The target was a DUF4760 domain-containing protein from Bacteroides, with this sequence: MNESLSWSAIIAFFIFIAQQIFKTRLDYRKYRSEVVFSKLHQDRAEVVKQIFQKLTILQQTLIDFTRAMQIIHENETYEEHQSKLFQLYEESYVEARNYTTLNKIYLSNELCAKIDNLISKIRHSAIDYNFLNKDIKEDIAMRDNQLIKEKYEQCRSIRDKVEVEMQGLLNDLEVEFRQLLGGDKISWWQKLRHQLMRLYSYL

The starting binder was a nanobody of 117 residues: QVQLQESGGGLVQPGGSLRLSCAASGSITPEDPMGWYRQAPGKQRELVAAILSAGRTIYADSVKGRFTISRDNAKNTVYLQMNSLKPEDTAVYYCTARLRSTGVKYWGQGTQVTVSS

Folding the sequences together gives this model.
Amino acid sequence: MNESLSWSAIIAFFIFIAQQIFKTRLDYRKYRSEVVFSKLHQDRAEVVKQIFQKLTILQQTLIDFTRAMQIIHENETYEEHQSKLFQLYEESYVEARNYTTLNKIYLSNELCAKIDNLISKIRHSAIDYNFLNKDIKEDIAMRDNQLIKEKYEQCRSIRDKVEVEMQGLLNDLEVEFRQLLGGDKISWWQKLRHQLMRLYSYL
Amino acid sequence: QVQLQESGGGLVQPGGSLRLSCAASGSITPEDPMGWYRQAPGKQRELVAAILSAGRTIYADSVKGRFTISRDNAKNTVYLQMNSLKPEDTAVYYCTARLRSTGVKYWGQGTQVTVSS
Repeated sequence: MNESLSWSAIIAFFIFIAQQIFKTRLDYRKYRSEVVFSKLHQDRAEVVKQIFQKLTILQQTLIDFTRAMQIIHENETYEEHQSKLFQLYEESYVEARNYTTLNKIYLSNELCAKIDNLISKIRHSAIDYNFLNKDIKEDIAMRDNQLIKEKYEQCRSIRDKVEVEMQGLLNDLEVEFRQLLGGDKISWWQKLRHQLMRLYSYL
Repeated sequence: QVQLQESGGGLVQPGGSLRLSCAASGSITPEDPMGWYRQAPGKQRELVAAILSAGRTIYADSVKGRFTISRDNAKNTVYLQMNSLKPEDTAVYYCTARLRSTGVKYWGQGTQVTVSS
């Protein structure tokens, strides 16, 4: 029996054992990663779903409240109509703020800051639009044409921000939520396809 | 219940400066819009300045560059710094606030500003 062949067999055996140990360790790491991902995915998926639903409703109530052309029911004044829309906004704001605050431990600080920024922008826009809209009616009664013009311009500026800037922030959050839910397993091609579909929905 | 207390009015020479203060009490918060109107004898009441919930400001064209509205949220007080005063700025100046929750607008009692040599 050749002594060099005997040493080659021993070396090959130890290489094989080392390879099996590495494979077992990598398989265990993969298993733990999948278990942790499943628990995080389950807990965070529910929070993300609820937050996106509440933000979507909140943004829609703001759009409805700030719309230039309002559909008013036969037995309803404009002021009654606007007060009802503002109340729907207020209810949606409270729900979105409270749910986000109570569940922020499931989200990164960075994502929480983006959500809070959107909610804050929506709140200030609603407050300012409500103020300006009521003041315009009073200014018409006092015949202050310079003030009326300036307040109309501010209302238009707010409406433009609602329809473009805040809707854009919500759409950007949607992309981040989709990536959070599946970003570890989504290929670059699937990410590109999602971006193209998002772009088409804006066109 | 909301109360608005103006102060800082008075007599001043043309080119002079005054600072009006409006202390808000009751249910007014820093998010409620506040502002200043003025009314000269025999003239219609007009906006001077307003400050909105996010700190955005509105000024009448006649006062832009001369007047500055600001808010001290800790004191719940709105200020109107009036510089380079002219005789046409002579009026009663009213503080206003609008509650964001109800939309109800409140007025102070007014403070006289007289610009005269």

The site lay on target helices, where hydrophobic I127 and F131 sat among R123, H124, D128, K134, D135 and E138. All three of the nanobody's CDR loops reached it, along with some framework residues. Numbering runs sequentially along each chain and follows no antibody scheme. All structures and changes in binding were computed, and none was checked by experiment. Each design was built from, and compared with, the best one so far, called the parent sequence.

We begin with L52I+Y59F. In CDR2, L52 rested against target D128 and F131, while Y59 only grazed target E150. Predicted affinity fell. No reliable binding pose emerged, so contacts could not explain why two conservative substitutions fared poorly.

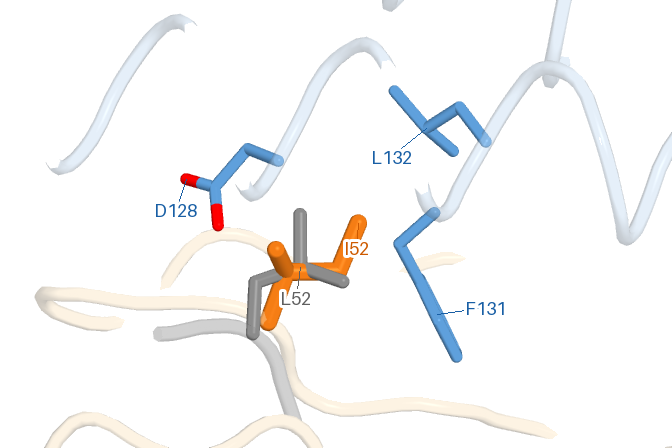
L52I is shown near target D128, F131 and L132, with the old side chain gray, the new one orange and target residues blue. Dashes in these pictures mark polar contacts in a single prediction; the text goes by what most predictions agree on, which may be fewer bonds.

Next came L52A+R98Q+G103W. L52 lay on target D128 and F131. In CDR3, R98 leaned on target F131 and K134 and formed salt bridges to D135 and E138, while G103 brushed target K134. The design ranked lower and could not be placed with confidence. Trimming the leucine, removing a charge or crowding the loop could each have contributed.

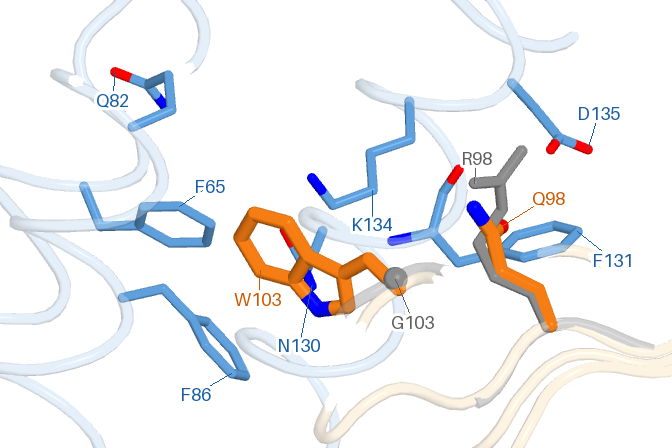
R98Q+G103W is overlaid on the parent's pose, near target F86, F131, K134 and D135.

L52I+A54Q+R100D changed that leucine again, together with A54, which touched target H124, and R100, which lay on target I127 near the similarly charged R123. The combination was expected to hurt binding. An aspartate near an arginine sounds attractive, but without a dependable pose there was no telling whether they paired.

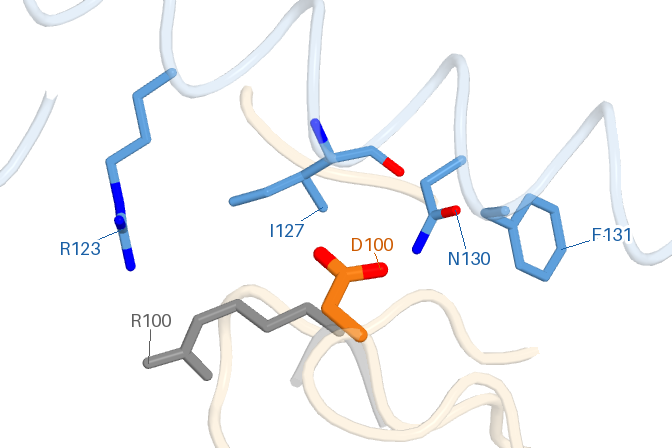
R100D is overlaid on the parent's pose, near target R123, I127 and F131.

E31D+R56N+R98M altered a residue in each loop. E31 in CDR1 had a salt bridge to target R123, R56 in CDR2 sat near the positive target K161, and R98 paired with target D135 and E138. Predicted affinity rose sharply, and this became the parent sequence.

The pose shifted, with M98 settling against target I127, N130 and F131. D31 lost the salt bridge, and N56 had no lasting partner. Elsewhere, binder I58 reached target L132, binder T96 met target F131, and binder K105 gave up its bridge to target E138 while gaining a hydrogen bond to the F131 backbone. A flexible, nonpolar methionine plausibly suited this patch, and removing R56 may have eased repulsion, though the effects were not separated.

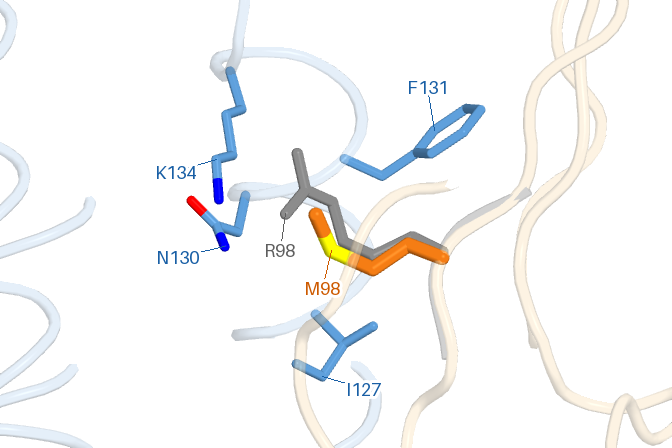
R98M is shown in the new pose with target I127, N130, F131 and K134.

From there came L52K+A97L+R100Y. L52 now contacted target D128, F131 and L132, and A97 skimmed target F131. R100 lay against target H124 and I127, its backbone hydrogen-bonded to R123. The design ranked far lower. Y100 added a hydrogen bond to target D128, but the pose moved, K52 hardly reached the target, L97 had no stable contact, and binder P33 left target I127 and F131. Putting a charge into a hydrophobic contact was one likely cost.

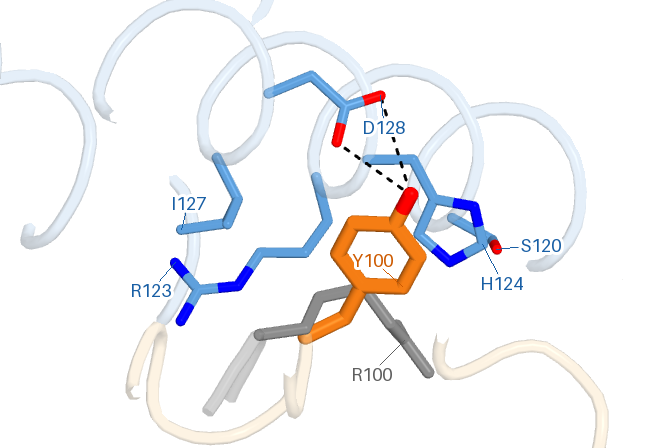
R100Y is shown with target R123, H124, I127 and D128.

Now consider S53N+M98Y. S53 in CDR2 hydrogen-bonded to target D128 through both side chain and backbone, and M98 covered target I127, N130 and F131. Predicted affinity fell steeply. Both new residues kept those partners and even added hydrogen bonds, although binder K105 lost its bond to the target F131 backbone. The contacts explained little of so large a drop; perhaps the larger side chains strained the fit.

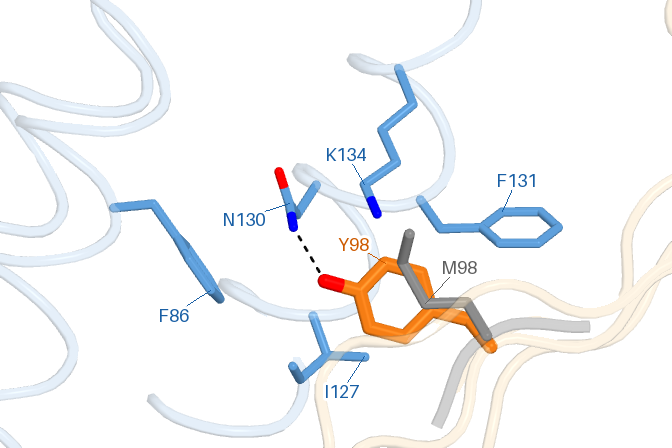
M98Y is shown beside target I127, N130, F131 and K134.

In D31E+R100A, the outgoing aspartate barely reached target H124, while the arginine touched target H124 and I127 and made a backbone hydrogen bond to R123. This pair was expected to help, and it was carried forward as the new parent sequence. E31 regained its salt bridge to target R123 and lay against H124, while A100 kept only target I127. The longer acid probably reached better, and alanine removed a positive charge near target R123. Either could have accounted for the gain.

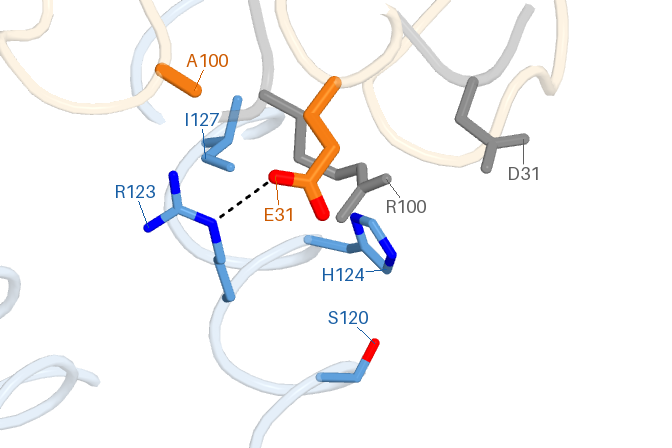
D31E+R100A is shown with target R123, H124 and I127.

A54T+A100F enlarged two alanines, which touched target H124 and I127 respectively. Predicted affinity was about unchanged, and the parent sequence stayed. T54 held the same contact, and F100 spread across target R123, H124 and I127. However, binder E31 lost its salt bridge and binder A50 and L52 came off target F131, so gains and losses may have cancelled.

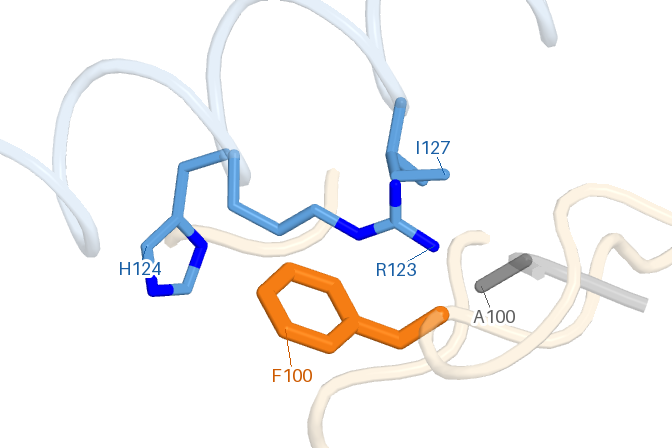
A100F is shown next to target R123, H124 and I127.

Then came P33F+S53H+I58Y. P33 in CDR1 sat on target I127 and F131, S53 hydrogen-bonded to target H124 and D128, and I58 touched target L132. The design ranked far lower. F33 kept the proline's partners, but H53 lost the bonds to target H124, and Y58 met target K151 instead of L132. Binder E31 and A54 also left target H124, suggesting that the added rings pushed the loops out of place.

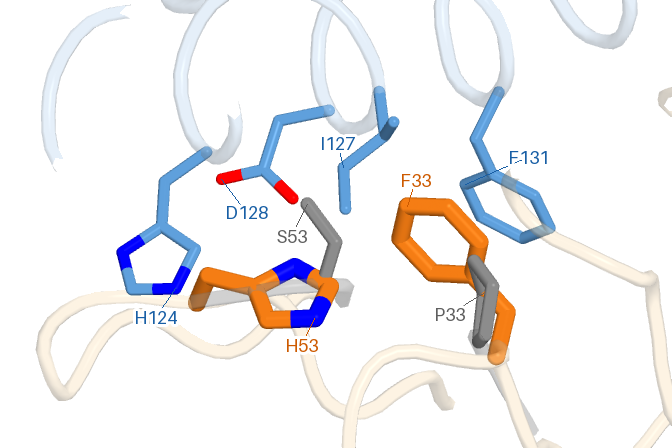
P33F+S53H is shown in the new pose with target H124, I127, D128 and F131.

E31Y+N56Y+M98F replaced the glutamate paired with target R123, an asparagine just grazing target D128, and the methionine spanning target I127, N130, F131 and K134. It was expected to hurt considerably. In a shifted pose, Y31 touched target H124 without a salt bridge, Y56 made little contact, and F98 kept the methionine's partners. As with tyrosine earlier, a rigid ring at 98 may have fitted less well than a flexible chain.

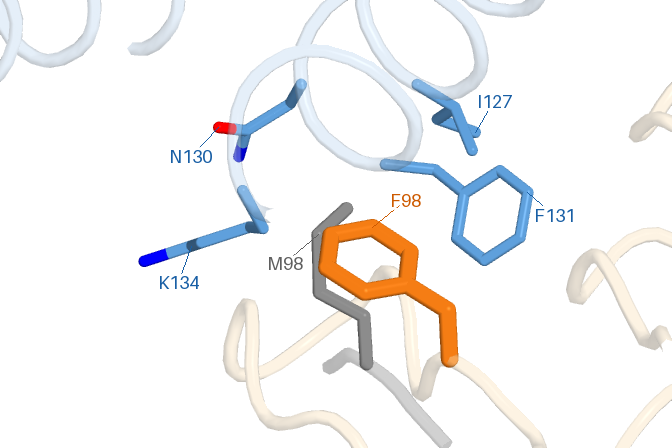
M98F is shown with target I127, N130, F131 and K134.

S53Q+I58M+K105W involved the serine bonded to target H124 and D128, the isoleucine on target L132, and a CDR3 lysine that bonded to the target F131 backbone and paired with D135. Predicted affinity fell. M58 reached additional residues, but Q53 kept only its backbone hydrogen bond to target D128, and W105 lay on target F131 and K134 without either polar link. Extra packing apparently could not replace those interactions.

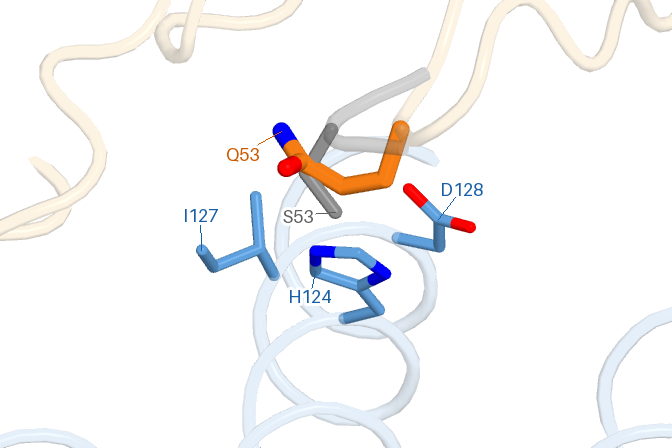
S53Q is shown beside target H124, I127 and D128.

S53T+S101A changed two serines, the first engaged with target H124, I127 and D128, the second at the fringe of target F86, E90 and R123. The design ranked about level with the parent sequence, which was retained. A101 stayed peripheral, and T53 preserved most of the hydrogen bonds, presumably because threonine also carries a hydroxyl close to the backbone.

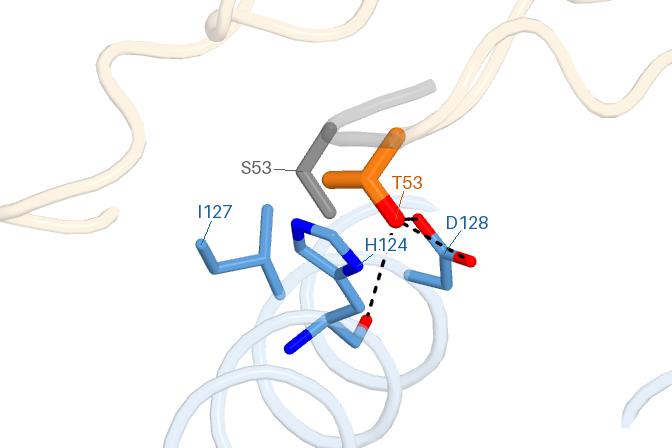
S53T is shown with target H124, I127 and D128.

In P33Y+S53G+T102Y, the proline had rested on target I127 and F131, the serine had bonded to target H124 and D128, and T102 in CDR3 had brushed target F86. Predicted affinity fell a long way, and no trustworthy pose was found. Losing the hydroxyl and loosening two loops were possible causes, with no contacts to confirm them.

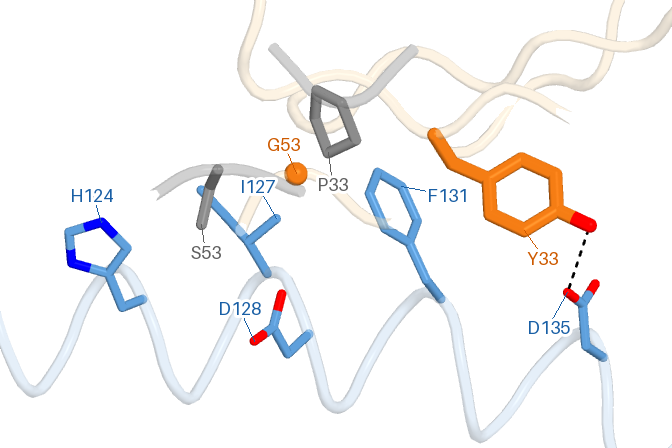
P33Y+S53G is shown near target H124, I127, D128 and F131.

E31K+G35D+L52I followed. E31 paired with target R123, G35 in CDR1 scarcely touched target F131, and L52 lay on target D128 and F131. This design ranked much lower. I52 kept the leucine's partners, but K31 lost the salt bridge, D35 sat against target F131 near the acidic D135, and binder S53 lost part of its hydrogen bonding. Both new charges were probably poorly matched to their surroundings.

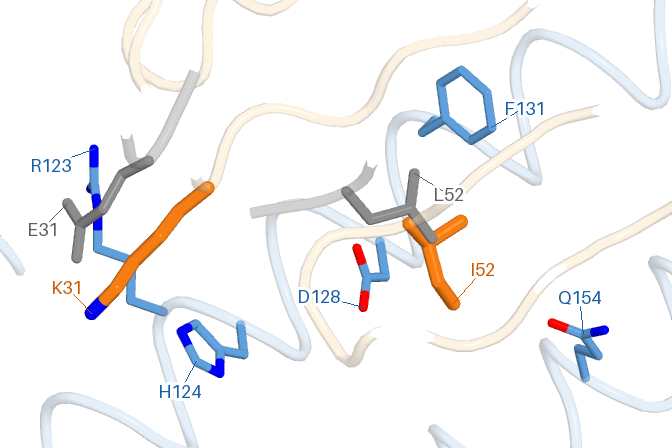
E31K+L52I is shown with target R123, H124, D128 and F131.

S53N+S101K+G103Q revisited the serine bonded to target H124 and D128, the peripheral S101, and a glycine whose backbone bonded to target K134. The substitutions were expected to hurt. Q103 kept that bond and gained target F86 and N130, but N53 no longer hydrogen-bonded to target H124, and K101 only grazed target R123. Binder E31 and A54 also lost target H124, so a looser hold there may have outweighed the additions.

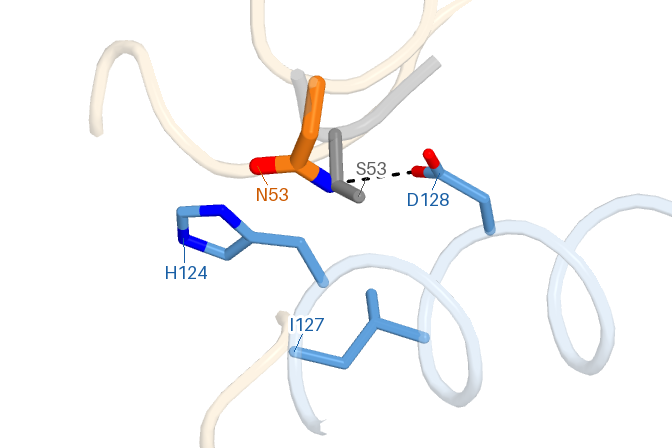
S53N is shown in the new pose with target H124, I127 and D128.

E31T+G35Y+L52N replaced the salt-bridge partner of target R123, the glycine beside target F131, and the leucine on target D128 and F131. Predicted affinity fell heavily. The nanobody adopted a different pose, with T31 on target L147, Y35 bonded to target D128 and N52 bonded to target D135. A bulky residue at 35 and a polar one at 52 may have been incompatible with the earlier arrangement.

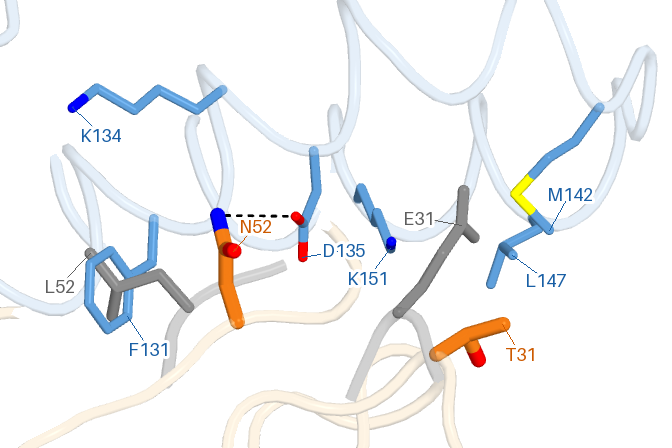
E31T+L52N is shown in the new pose with target F131, D135 and L147.

P33Y+L52V+S53I changed the proline and leucine that both touched target F131, along with the serine bonded to target H124 and D128. It ranked far lower and yielded no convincing pose. Isoleucine cannot make serine's side-chain hydrogen bonds, and packing around target F131 may also have suffered, but this was inference from chemistry alone.

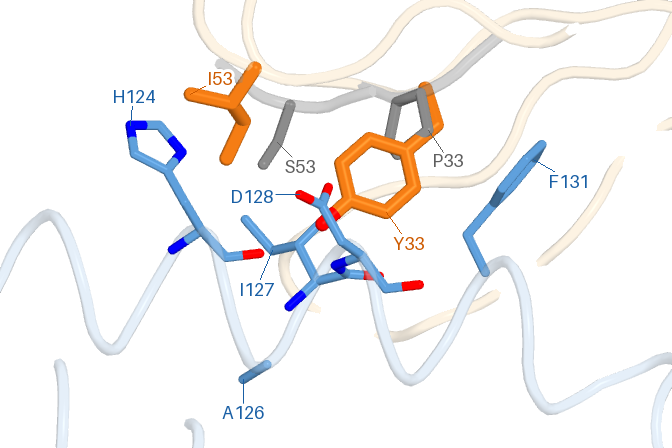
P33Y+S53I is overlaid on the parent's pose, near target H124, I127, D128 and F131.

The best design overall was therefore the one produced by D31E+R100A. With position 31 back to glutamate, it differed from the start by R56N+R98M+R100A. It ranked far higher than the start, and its interface was modelled with moderate confidence.

Its sequence was: QVQLQESGGGLVQPGGSLRLSCAASGSITPEDPMGWYRQAPGKQRELVAAILSAGNTIYADSVKGRFTISRDNAKNTVYLQMNSLKPEDTAVYYCTAMLASTGVKYWGQGTQVTVSS

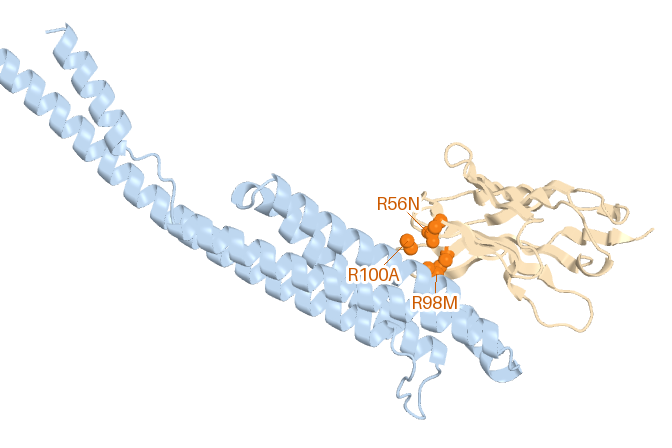
The whole complex is shown with the target pale blue, the binder pale orange and the side chains of R56N+R98M+R100A as orange spheres.

So what did this target want from a binder? The predictions favored modestly sized nonpolar side chains around target I127 and F131: proline at binder position 33, leucine at 52 and flexible methionine at 98. Beside that core, they favored a small hydroxyl at 53, serine or threonine, for target H124 and D128, and lysine at 105 for target D135 and the F131 backbone. Glutamate at 31 suited target R123, although its salt bridge was not indispensable. The best design had neutral residues at 56 and 100, and position 100 appeared to tolerate phenylalanine as well as alanine.

The predictions disfavored designs with aromatic rings at 33 or 98, replacements for L52 or G35, larger side chains than threonine at 53, or new charges near like charges on the target. Because substitutions always came in groups, these were patterns across designs and not isolated effects. Added contacts seldom raised predicted affinity when they came at the expense of the existing fit around target H124, D128 and F131.